The target is a DUF2442 domain-containing protein from Runella.

Target sequence: MTQLQGYIGIQPTIKKIGFTSGGKMSVEFLDGRKIVTPLNRFPSIEKLSAQQRKAWQIIDGIMFSFVDCDEVYHISQLLGKDEFEK

Starting minibinder: PKISPDMSIEEMLQFLVRNGRKDPEILREFHEELSQYVESPEDRRLLRKVYKYLLKEVEEAANQ

Computed backbone of the complex, before any changes:
């Protein structure tokens, strides 16, 4: 049985969303990967209070929002490539 | 899978994301059918928010 290296063929699936002490958003996946991103390109998230940021919403493991956020985001927007949708 | 009145909001959203990405008319019809089974205002708002996101994606793909 051949074992592939890296994440070839693995769909990233959101486990949880958090925020770092430096004001960045952290998206953790079930496979253990974590993407930490500044919020300057996510103004609808950036404007949320600390309490509002706790109310994150995960949609089908690949999309996310917050109760008081009007926008929905896909995980591909974290890196700017569509390769994670496969 | 088929839309049924006993679906959870998670199942409804999953259905919409997985089955609604090809045609704005089909997406709209799915959203309308699912909406009739949504019990809470919070879930209705979440379903509509996701529907609007998917509609924008589907319409942009059609204009490509």
């Amino acid at each position: 049985m051949t074992q592939l290296q890296g994440y070839i063929g693995i769909q990233p699936t959101i486990k949880k969303i958090g925020f770092t002490s430096g004001g960045k958003m952290s998206v953790e996946f079930l496979d253990g990967r974590k993407i930490v991103t500044p919020l300057n390109r996510f103004p609808s998230i950036e404007k949320l209070s600390a309490q509002q940021r706790k109310a994150w919403q995960i949609i089908d493991g690949i999309m996310f929002s917050f109760v008081d956020c009007d926008e929905v985001y896909h995980i591909s927007q974290l890196l700017g490539k569509d390769e994670f949708e496969k | 899978p088929k839309i049924s009145p006993d679906m959870s909001i998670e199942e409804m959203l999953q259905f919409l994301v997985r089955n609604g990405r090809k045609d704005p008319e089909i997406l709209r019809e799915f959203h309308e059918e699912l909406s009739q089974y949504v019990e809470s205002p919070e879930d209705r708002r979440l379903l509509r928010k996701v529907y609007k996101y998917l509609l924008k994606e589907v319409e942009e793909a059609a204009n490509q």

All structures and binding outcomes here are predictions from computed models, not measurements.

## Round 1: positions 13 and 49

The starting design, as the reference, received two substitutions: Leu13 to Ser and Lys49 to Arg. Leu13, in the binder's first helix, had rested on target Ile59. Lys49, in its third helix, had hydrogen-bonded to the target's Gln57 and Ser65 and the backbone of Phe66 and Cys69, while lying against Asp70 and Val72.

The mutant was classified as strongly affinity-reducing in the prediction. No reliable binding arrangement emerged. Serine offers little hydrophobic surface, and arginine's broad tip may fit poorly where lysine's compact one sat.

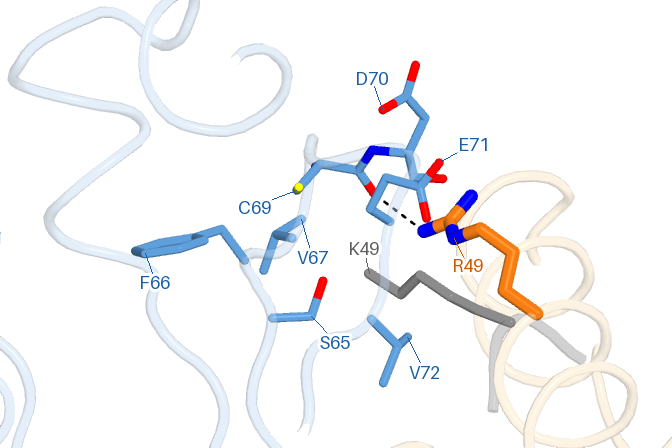
Lys49 to Arg beside target Ser65, Phe66 and Cys69, with the old side chain gray, the new one orange and target residues blue. Here and below, any dashes link polar atoms that lie close in one sampled model; some don't hold up in repeat predictions, and the text doesn't count them.

## Round 2: positions 14 and 57

Binder Gln14 went to Tyr and Glu57 to Asp. Gln14 had pressed against target Asp60 and hydrogen-bonded to it, while Glu57 had no lasting contact.

Computed scoring placed the pair below the reference. Tyr14 still touched Asp60 but made no hydrogen bond, a plausible cost, and Asp57 found no partner.

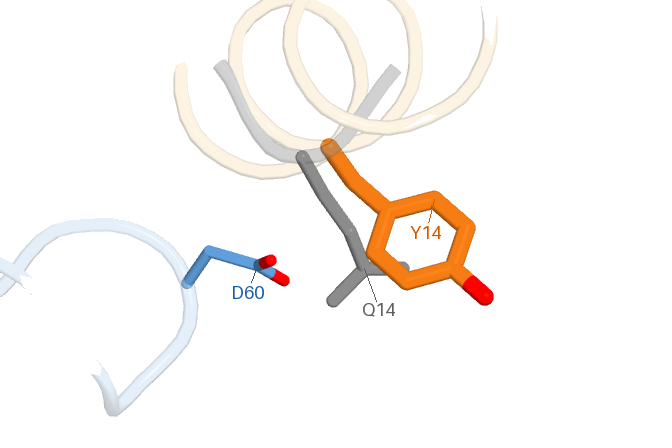
Gln14 to Tyr beside target Asp60.

## Round 3: positions 46 and 49

Binder Leu46, which had leaned on target Gln57, went to Ser, and the hydrogen-bonding Lys49 went to Gln.

The predicted call was much worse, and the complex could not be modeled with confidence. Glutamine can donate hydrogen bonds but lacks lysine's charge and reach, while serine probably left a gap.

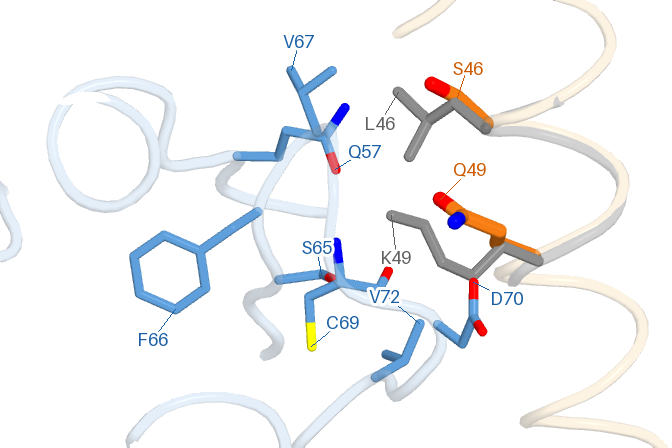
Lys49 to Gln and Leu46 to Ser, overlaid on the reference pose near target Gln57, Ser65 and Phe66.

## Round 4: positions 18 and 49

Binder Arg18 went to Leu and Lys49 to Ala. Arg18, in the first helix, had lain against target Asp60 in a salt bridge, and Lys49 had held its cluster of hydrogen bonds.

Evaluated in the model, these substitutions hurt binding badly, leaving no dependable placement. Neither new side chain carries a charge or donates hydrogen bonds, so two polar anchors were presumably lost together.

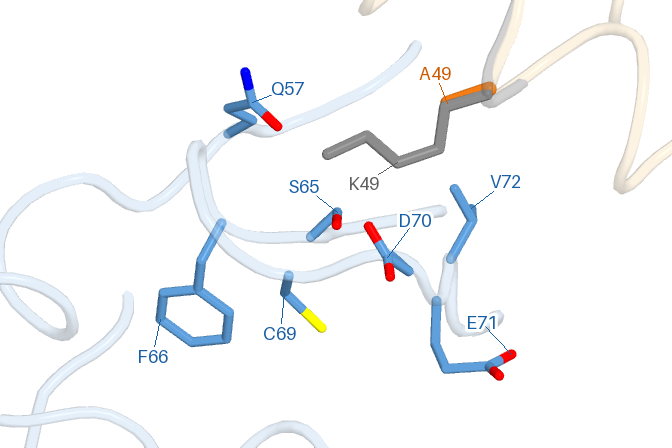
Lys49 to Ala, overlaid on the reference pose near target Gln57, Ser65 and Cys69.

## Round 5: positions 18 and 54

Binder Arg18, the partner of target Asp60, went to Asn. Leu54, which had grazed target Met63, went to Asp.

The predicted effect was weaker binding. Asn18 hardly reached Asp60, and Asp54 held no contact. Binder Arg45 gained a salt bridge to target Asp70 and a hydrogen bond to the Val67 backbone, apparently too little to offset the losses.

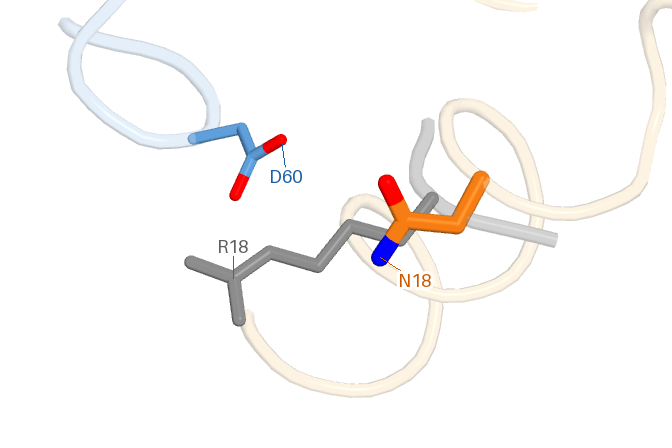
Arg18 to Asn beside target Asp60.

## Round 6: positions 49 and 57

Binder Lys49 to Arg, at the cluster of hydrogen bonds, was paired with Glu57 to Asp, at a position without a regular partner.

Predicted affinity turned out far lower, with no trustworthy complex. Since Glu57 had contributed no steady contact, arginine was the likelier cause, suggesting that positive charge alone was insufficient at position 49.

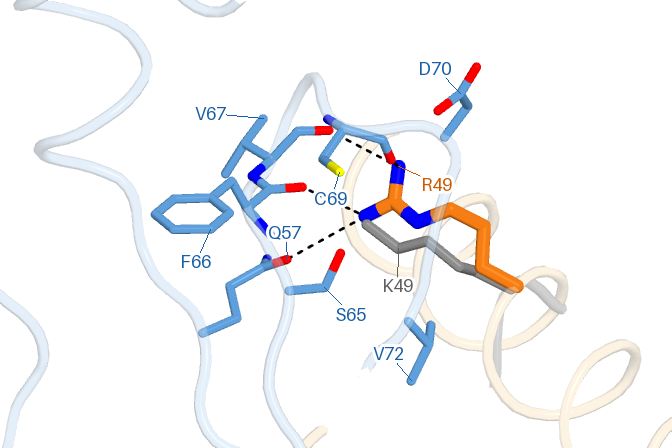
Lys49 to Arg near target Gln57, Ser65, Phe66 and Cys69.

## Round 7: positions 54 and 57

In the third helix, Leu54 went to Val and Glu57 to Arg. Between them they had only brushed target Met63, through Leu54.

The mutant was classified as roughly neutral for predicted affinity and was not kept. The binder shifted: Arg57 formed a salt bridge with target Asp82 and met Phe84, which binder Arg21 also contacted and Val54 skimmed. However, binder Val17 left target Asp60, and binder Glu60 approached the like-charged Asp82. Gains and losses may have canceled.

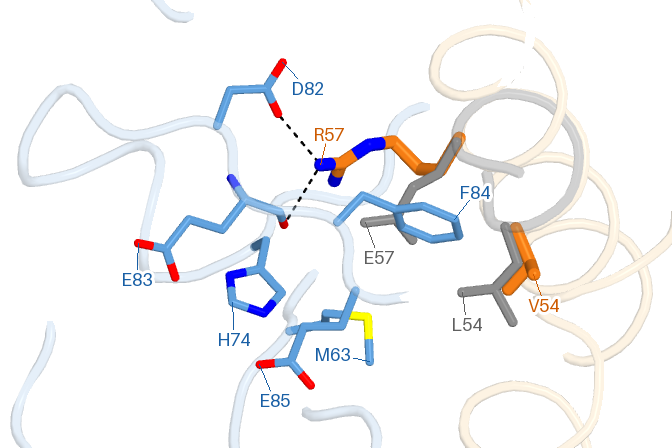
Glu57 to Arg and Leu54 to Val near target Met63, Asp82 and Phe84.

## Round 8: positions 21 and 49

Binder Arg21, a loop residue lightly touching target Ile62, Met63 and His74, went to Gln. Lys49, with its hydrogen bonds, went to Leu.

Scoring in the model put this variant below the reference. Gln21 had no stable contact. Leu49 kept the packing against target Asp70 and Val72 without the hydrogen bonds, so it probably replaced only lysine's hydrocarbon stem. Binder Arg45 picked up backbone hydrogen bonds to target Val67 and Cys69, perhaps softening the loss.

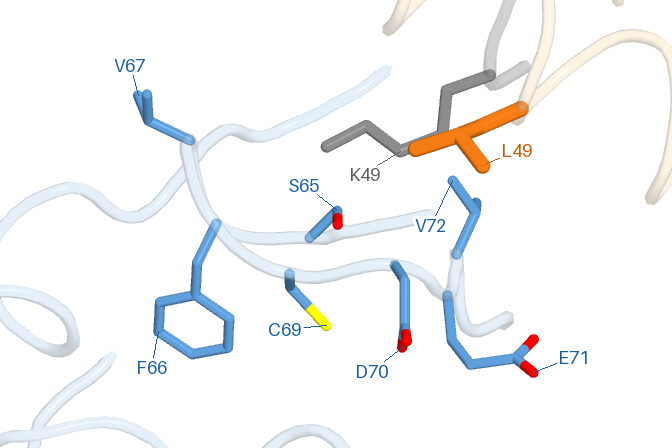
Lys49 to Leu near target Asp70 and Val72.

## Round 9: positions 18 and 49

Binder Arg18 went to Tyr and Lys49 to Glu. They had supplied the salt bridge to target Asp60 and the hydrogen bonds around target Ser65, respectively.

The computed call was far worse, with no convincing docking. Tyrosine cannot form a salt bridge, and glutamate would likely be repelled by the target's backbone oxygens and Asp70.

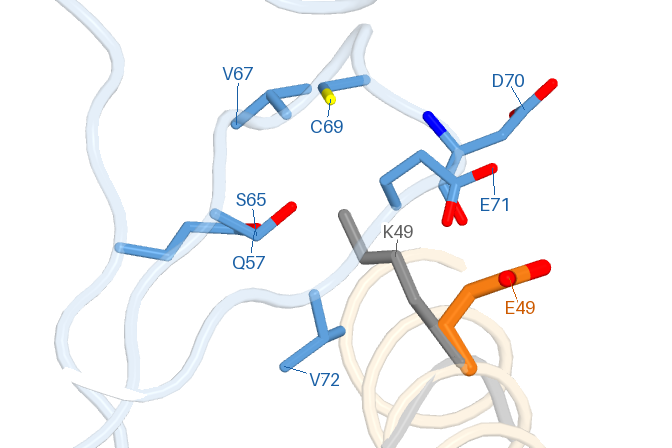
Lys49 to Glu, overlaid on the reference pose near target Ser65, Cys69 and Asp70.

## Round 10: positions 49 and 57

Binder Lys49, the donor to the target's backbone, went to Asp, and the unengaged Glu57 went to Lys.

When evaluated computationally, the pair severely hurt binding, and the binder's position became uncertain. Short, negative aspartate seemed ill suited to an oxygen-rich site, and a lysine two helical turns away did not rescue it.

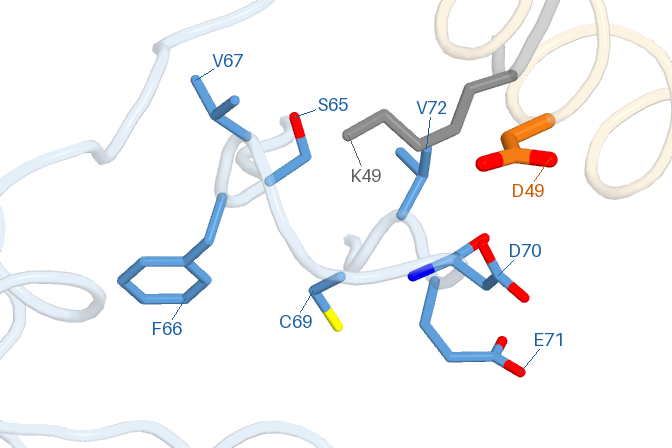
Lys49 to Asp near target Ser65, Cys69 and Asp70.

## Round 11: positions 14 and 49

Binder Gln14 went to Leu and Lys49 to Arg. Both had made hydrogen bonds, Gln14 to target Asp60 and Lys49 around target Ser65.

The expected effect was much weaker binding. No credible complex formed in the model. Leucine cannot hydrogen-bond to Asp60, which may have compounded a poor arginine fit.

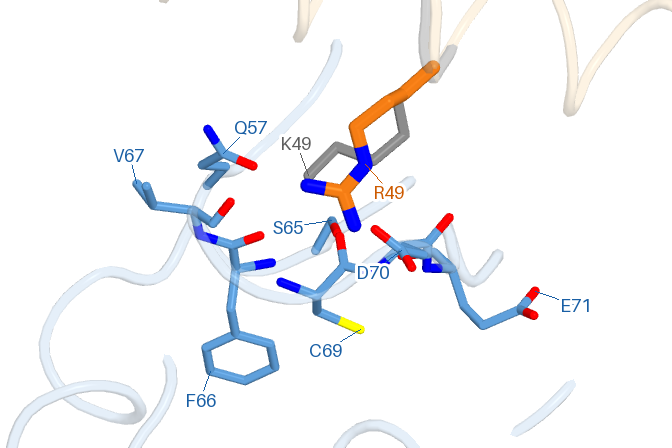
Lys49 to Arg, overlaid on the reference pose near target Gln57, Ser65 and Phe66.

## Round 12: positions 46 and 54

Binder Leu46, against target Gln57, went to Thr, and Leu54, at the edge of target Met63, went to Tyr.

Modeled affinity came out lower. Thr46 only grazed target Gln57 and Ile59. Tyr54 settled on Met63 and binder Tyr53 reached target His74, but binder Val17 lost Met63. Threonine was perhaps too short, and the added ring may have merely displaced an existing contact.

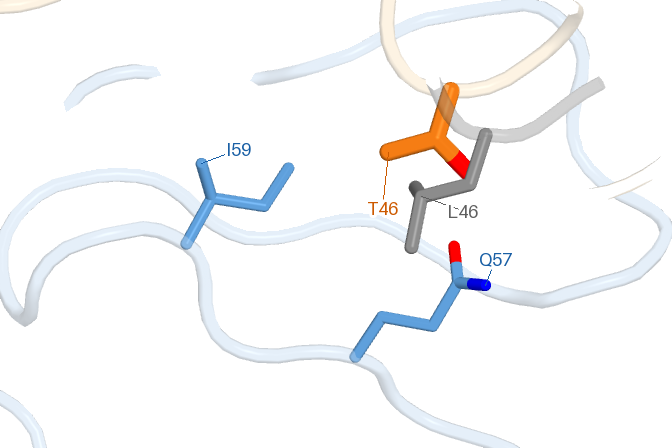
Leu46 to Thr beside target Gln57 and Ile59.

## Round 13: positions 31 and 56

Binder His31, in the second helix, went to Tyr, and Lys56, in the third, went to Arg. Neither had touched the target consistently.

The mutant was classified as affinity-enhancing in the prediction and became the reference, carrying both substitutions forward. Arg56 formed a salt bridge with target Glu71, plausibly helped by its longer reach. Tyr31 stayed off the interface, so the bridge was the visible explanation, though neither substitution was tested alone.

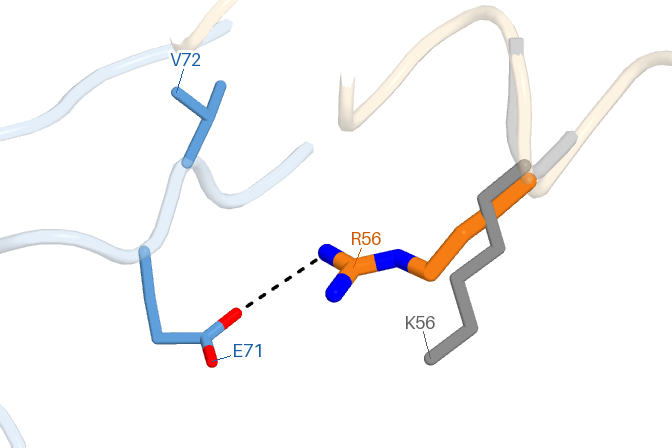
Lys56 to Arg beside target Glu71 and Val72.

## Round 14: positions 17 and 21

Binder Val17, nestled against target Asp60 and Met63, went to Tyr. Arg21, which had skimmed target Met63 and His74, went to Asp.

Predicted scoring placed the pair far below the new reference. Tyr17 contacted target Ile62 and Met63 but not Asp60, and Asp21 had no partner. The ring may have been too bulky, and extra negative charge may have been unwelcome on this acidic face.

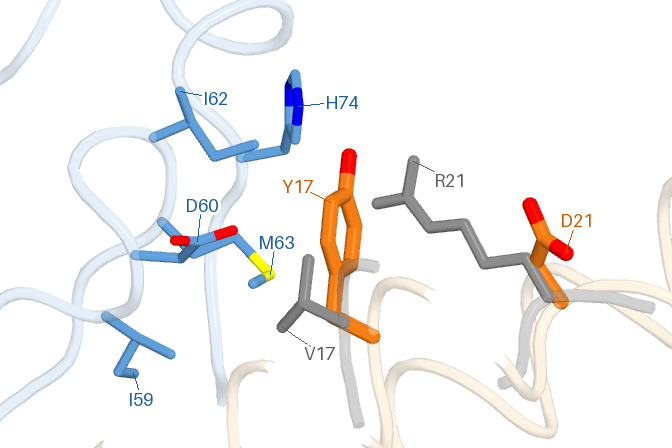
Val17 to Tyr and Arg21 to Asp near target Asp60, Ile62 and Met63.

## Round 15: positions 21 and 54

Binder Arg21 went to Pro and Leu54 to Phe. Arg21 had brushed target Met63 and His74, while Leu54 had no persistent contact in this reference.

The model's call was worse. Phe54 lay on Met63, and Pro21 made no lasting contact. These contacts did not explain the decline, though proline might have strained the loop.

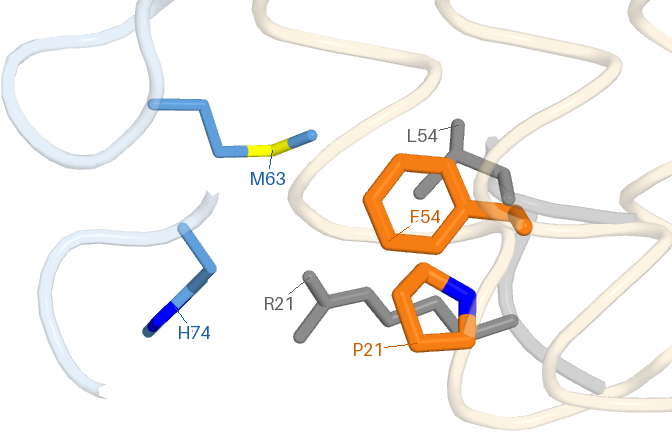
Leu54 to Phe and Arg21 to Pro near target Met63 and His74.

## Round 16: positions 14 and 53

Binder Gln14, hydrogen-bonded to target Asp60, went to His. Tyr53, which had covered target Met63 and Val72, went to Leu.

In the computed evaluation, these substitutions hurt binding greatly. His14 kept the hydrogen bond and Leu53 kept both neighbors, but binder Arg18 lost its salt bridge to Asp60 and Val17 lost Met63. The damage may therefore have been indirect.

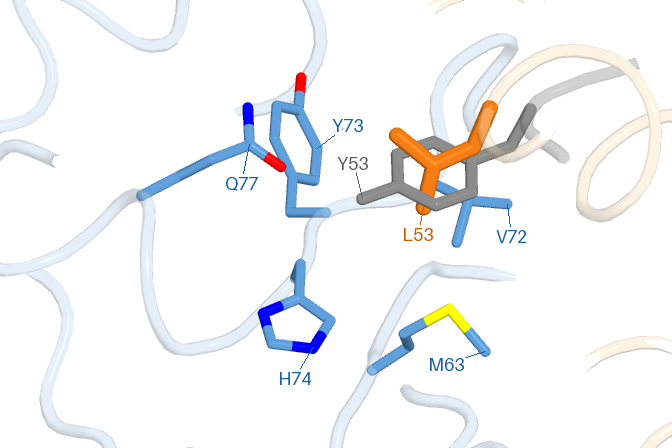
Tyr53 to Leu near target Met63, Val72 and His74.

## Round 17: positions 45 and 53

Binder Arg45, just touching target Val67, went to Phe. Tyr53, spanning target Met63 and Val72, went to Ser.

Binding was predicted to get weaker. Phe45 only skirted target Val67, Cys69 and Asp70. Ser53 touched Val72 and hydrogen-bonded to its backbone but lost Met63, which binder Leu54 picked up. This patchwork probably fell short of the ring's broad coverage.

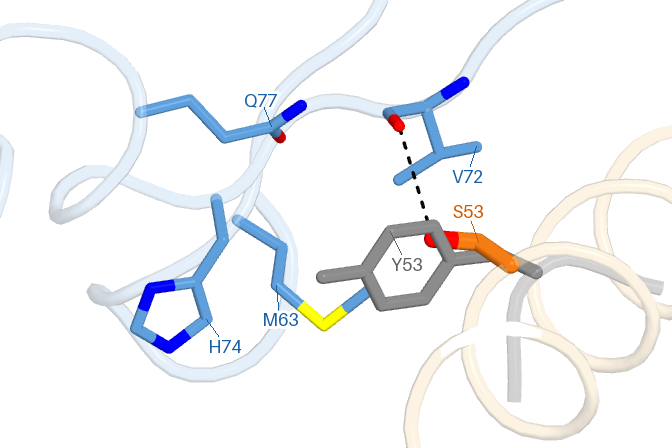
Tyr53 to Ser near target Met63 and Val72.

## Round 18: positions 45 and 49

Binder Arg45, on the fringe of target Val67, went to Tyr. Lys49, still hydrogen-bonded at its site and resting on target Val72, went to Arg.

Predicted affinity turned out much lower. Tyr45 made only glancing contacts. Arg49 kept all of lysine's hydrogen-bond partners, but packed against target Asp70 instead of Val72. The contacts hardly explained so large a drop, although arginine may have made those bonds with poorer geometry.

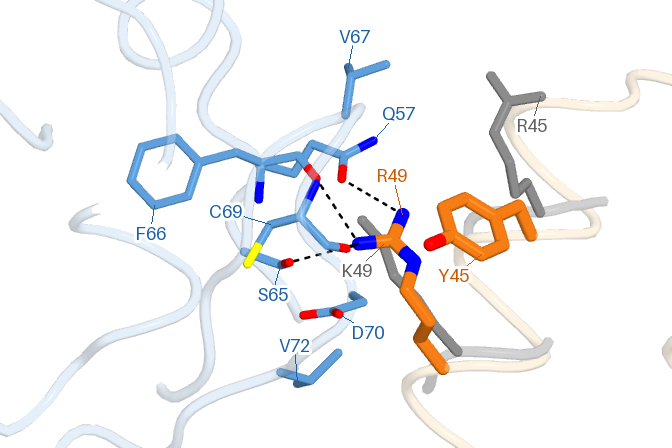
Lys49 to Arg and Arg45 to Tyr near target Ser65, Val67 and Asp70.

## Round 19: positions 21 and 50

Binder Arg21, loosely touching target Met63 and His74, went to Met. Val50, seated on target Ile59, went to Thr.

The mutant was classified as affinity-enhancing by the model and became the reference. Met21 had no steady partner, and Thr50, similar to valine in shape, lightly touched target Ile59, Met63 and Val72. The contacts gave no clear reason for the gain, and neither substitution could be credited alone.

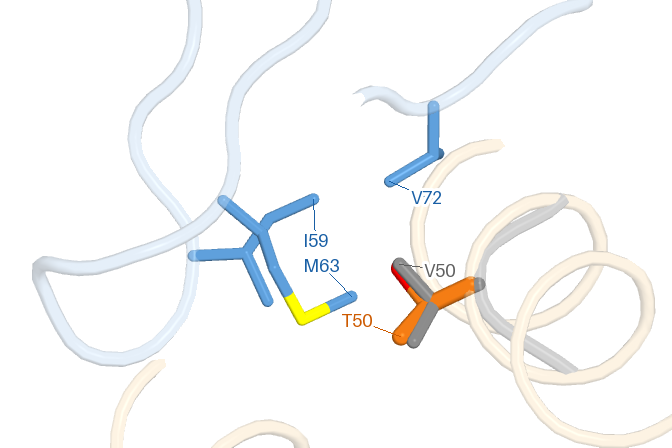
Val50 to Thr near target Ile59, Met63 and Val72.

## What the target wants

The best design combined Arg21 to Met, His31 to Tyr, Val50 to Thr and Lys56 to Arg. It was predicted to bind far better than the start, through a confidently modeled interface.

Final sequence: PKISPDMSIEEMLQFLVRNGMKDPEILREFYEELSQYVESPEDRRLLRKTYKYLLREVEEAANQ

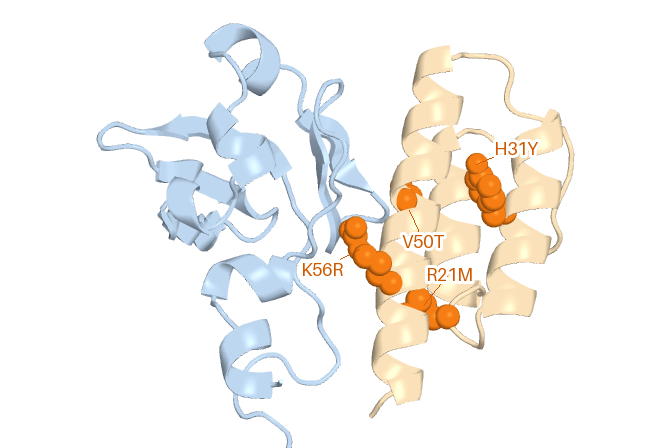
The final complex, with the target pale blue, the binder pale orange and side chains that differ from the start as orange spheres.

The predictions favored, above all, lysine at binder position 49, hydrogen-bonding to target Gln57, Ser65 and the backbone of Phe66 and Cys69. Every variant replacing it fared worse, including those with arginine, though each carried a second substitution. They also favored arginines at binder positions 18 and 56, paired with target Asp60 and Glu71, and Gln14 beside Asp60.

Around these anchors, the models favored hydrophobic cover: binder Leu13 and Leu46 on target Ile59, compact Val17 against Asp60 and Met63, and aromatic Tyr53 across Met63 and Val72. Binder Glu42 added contact with target Val67, and positions 21, 31 and 50 accepted change. The predictions argued against shrinking binder residues 13, 46 or 53, placing rings at 17, 45 or 54, and introducing acidic side chains at 21, 49 or 54.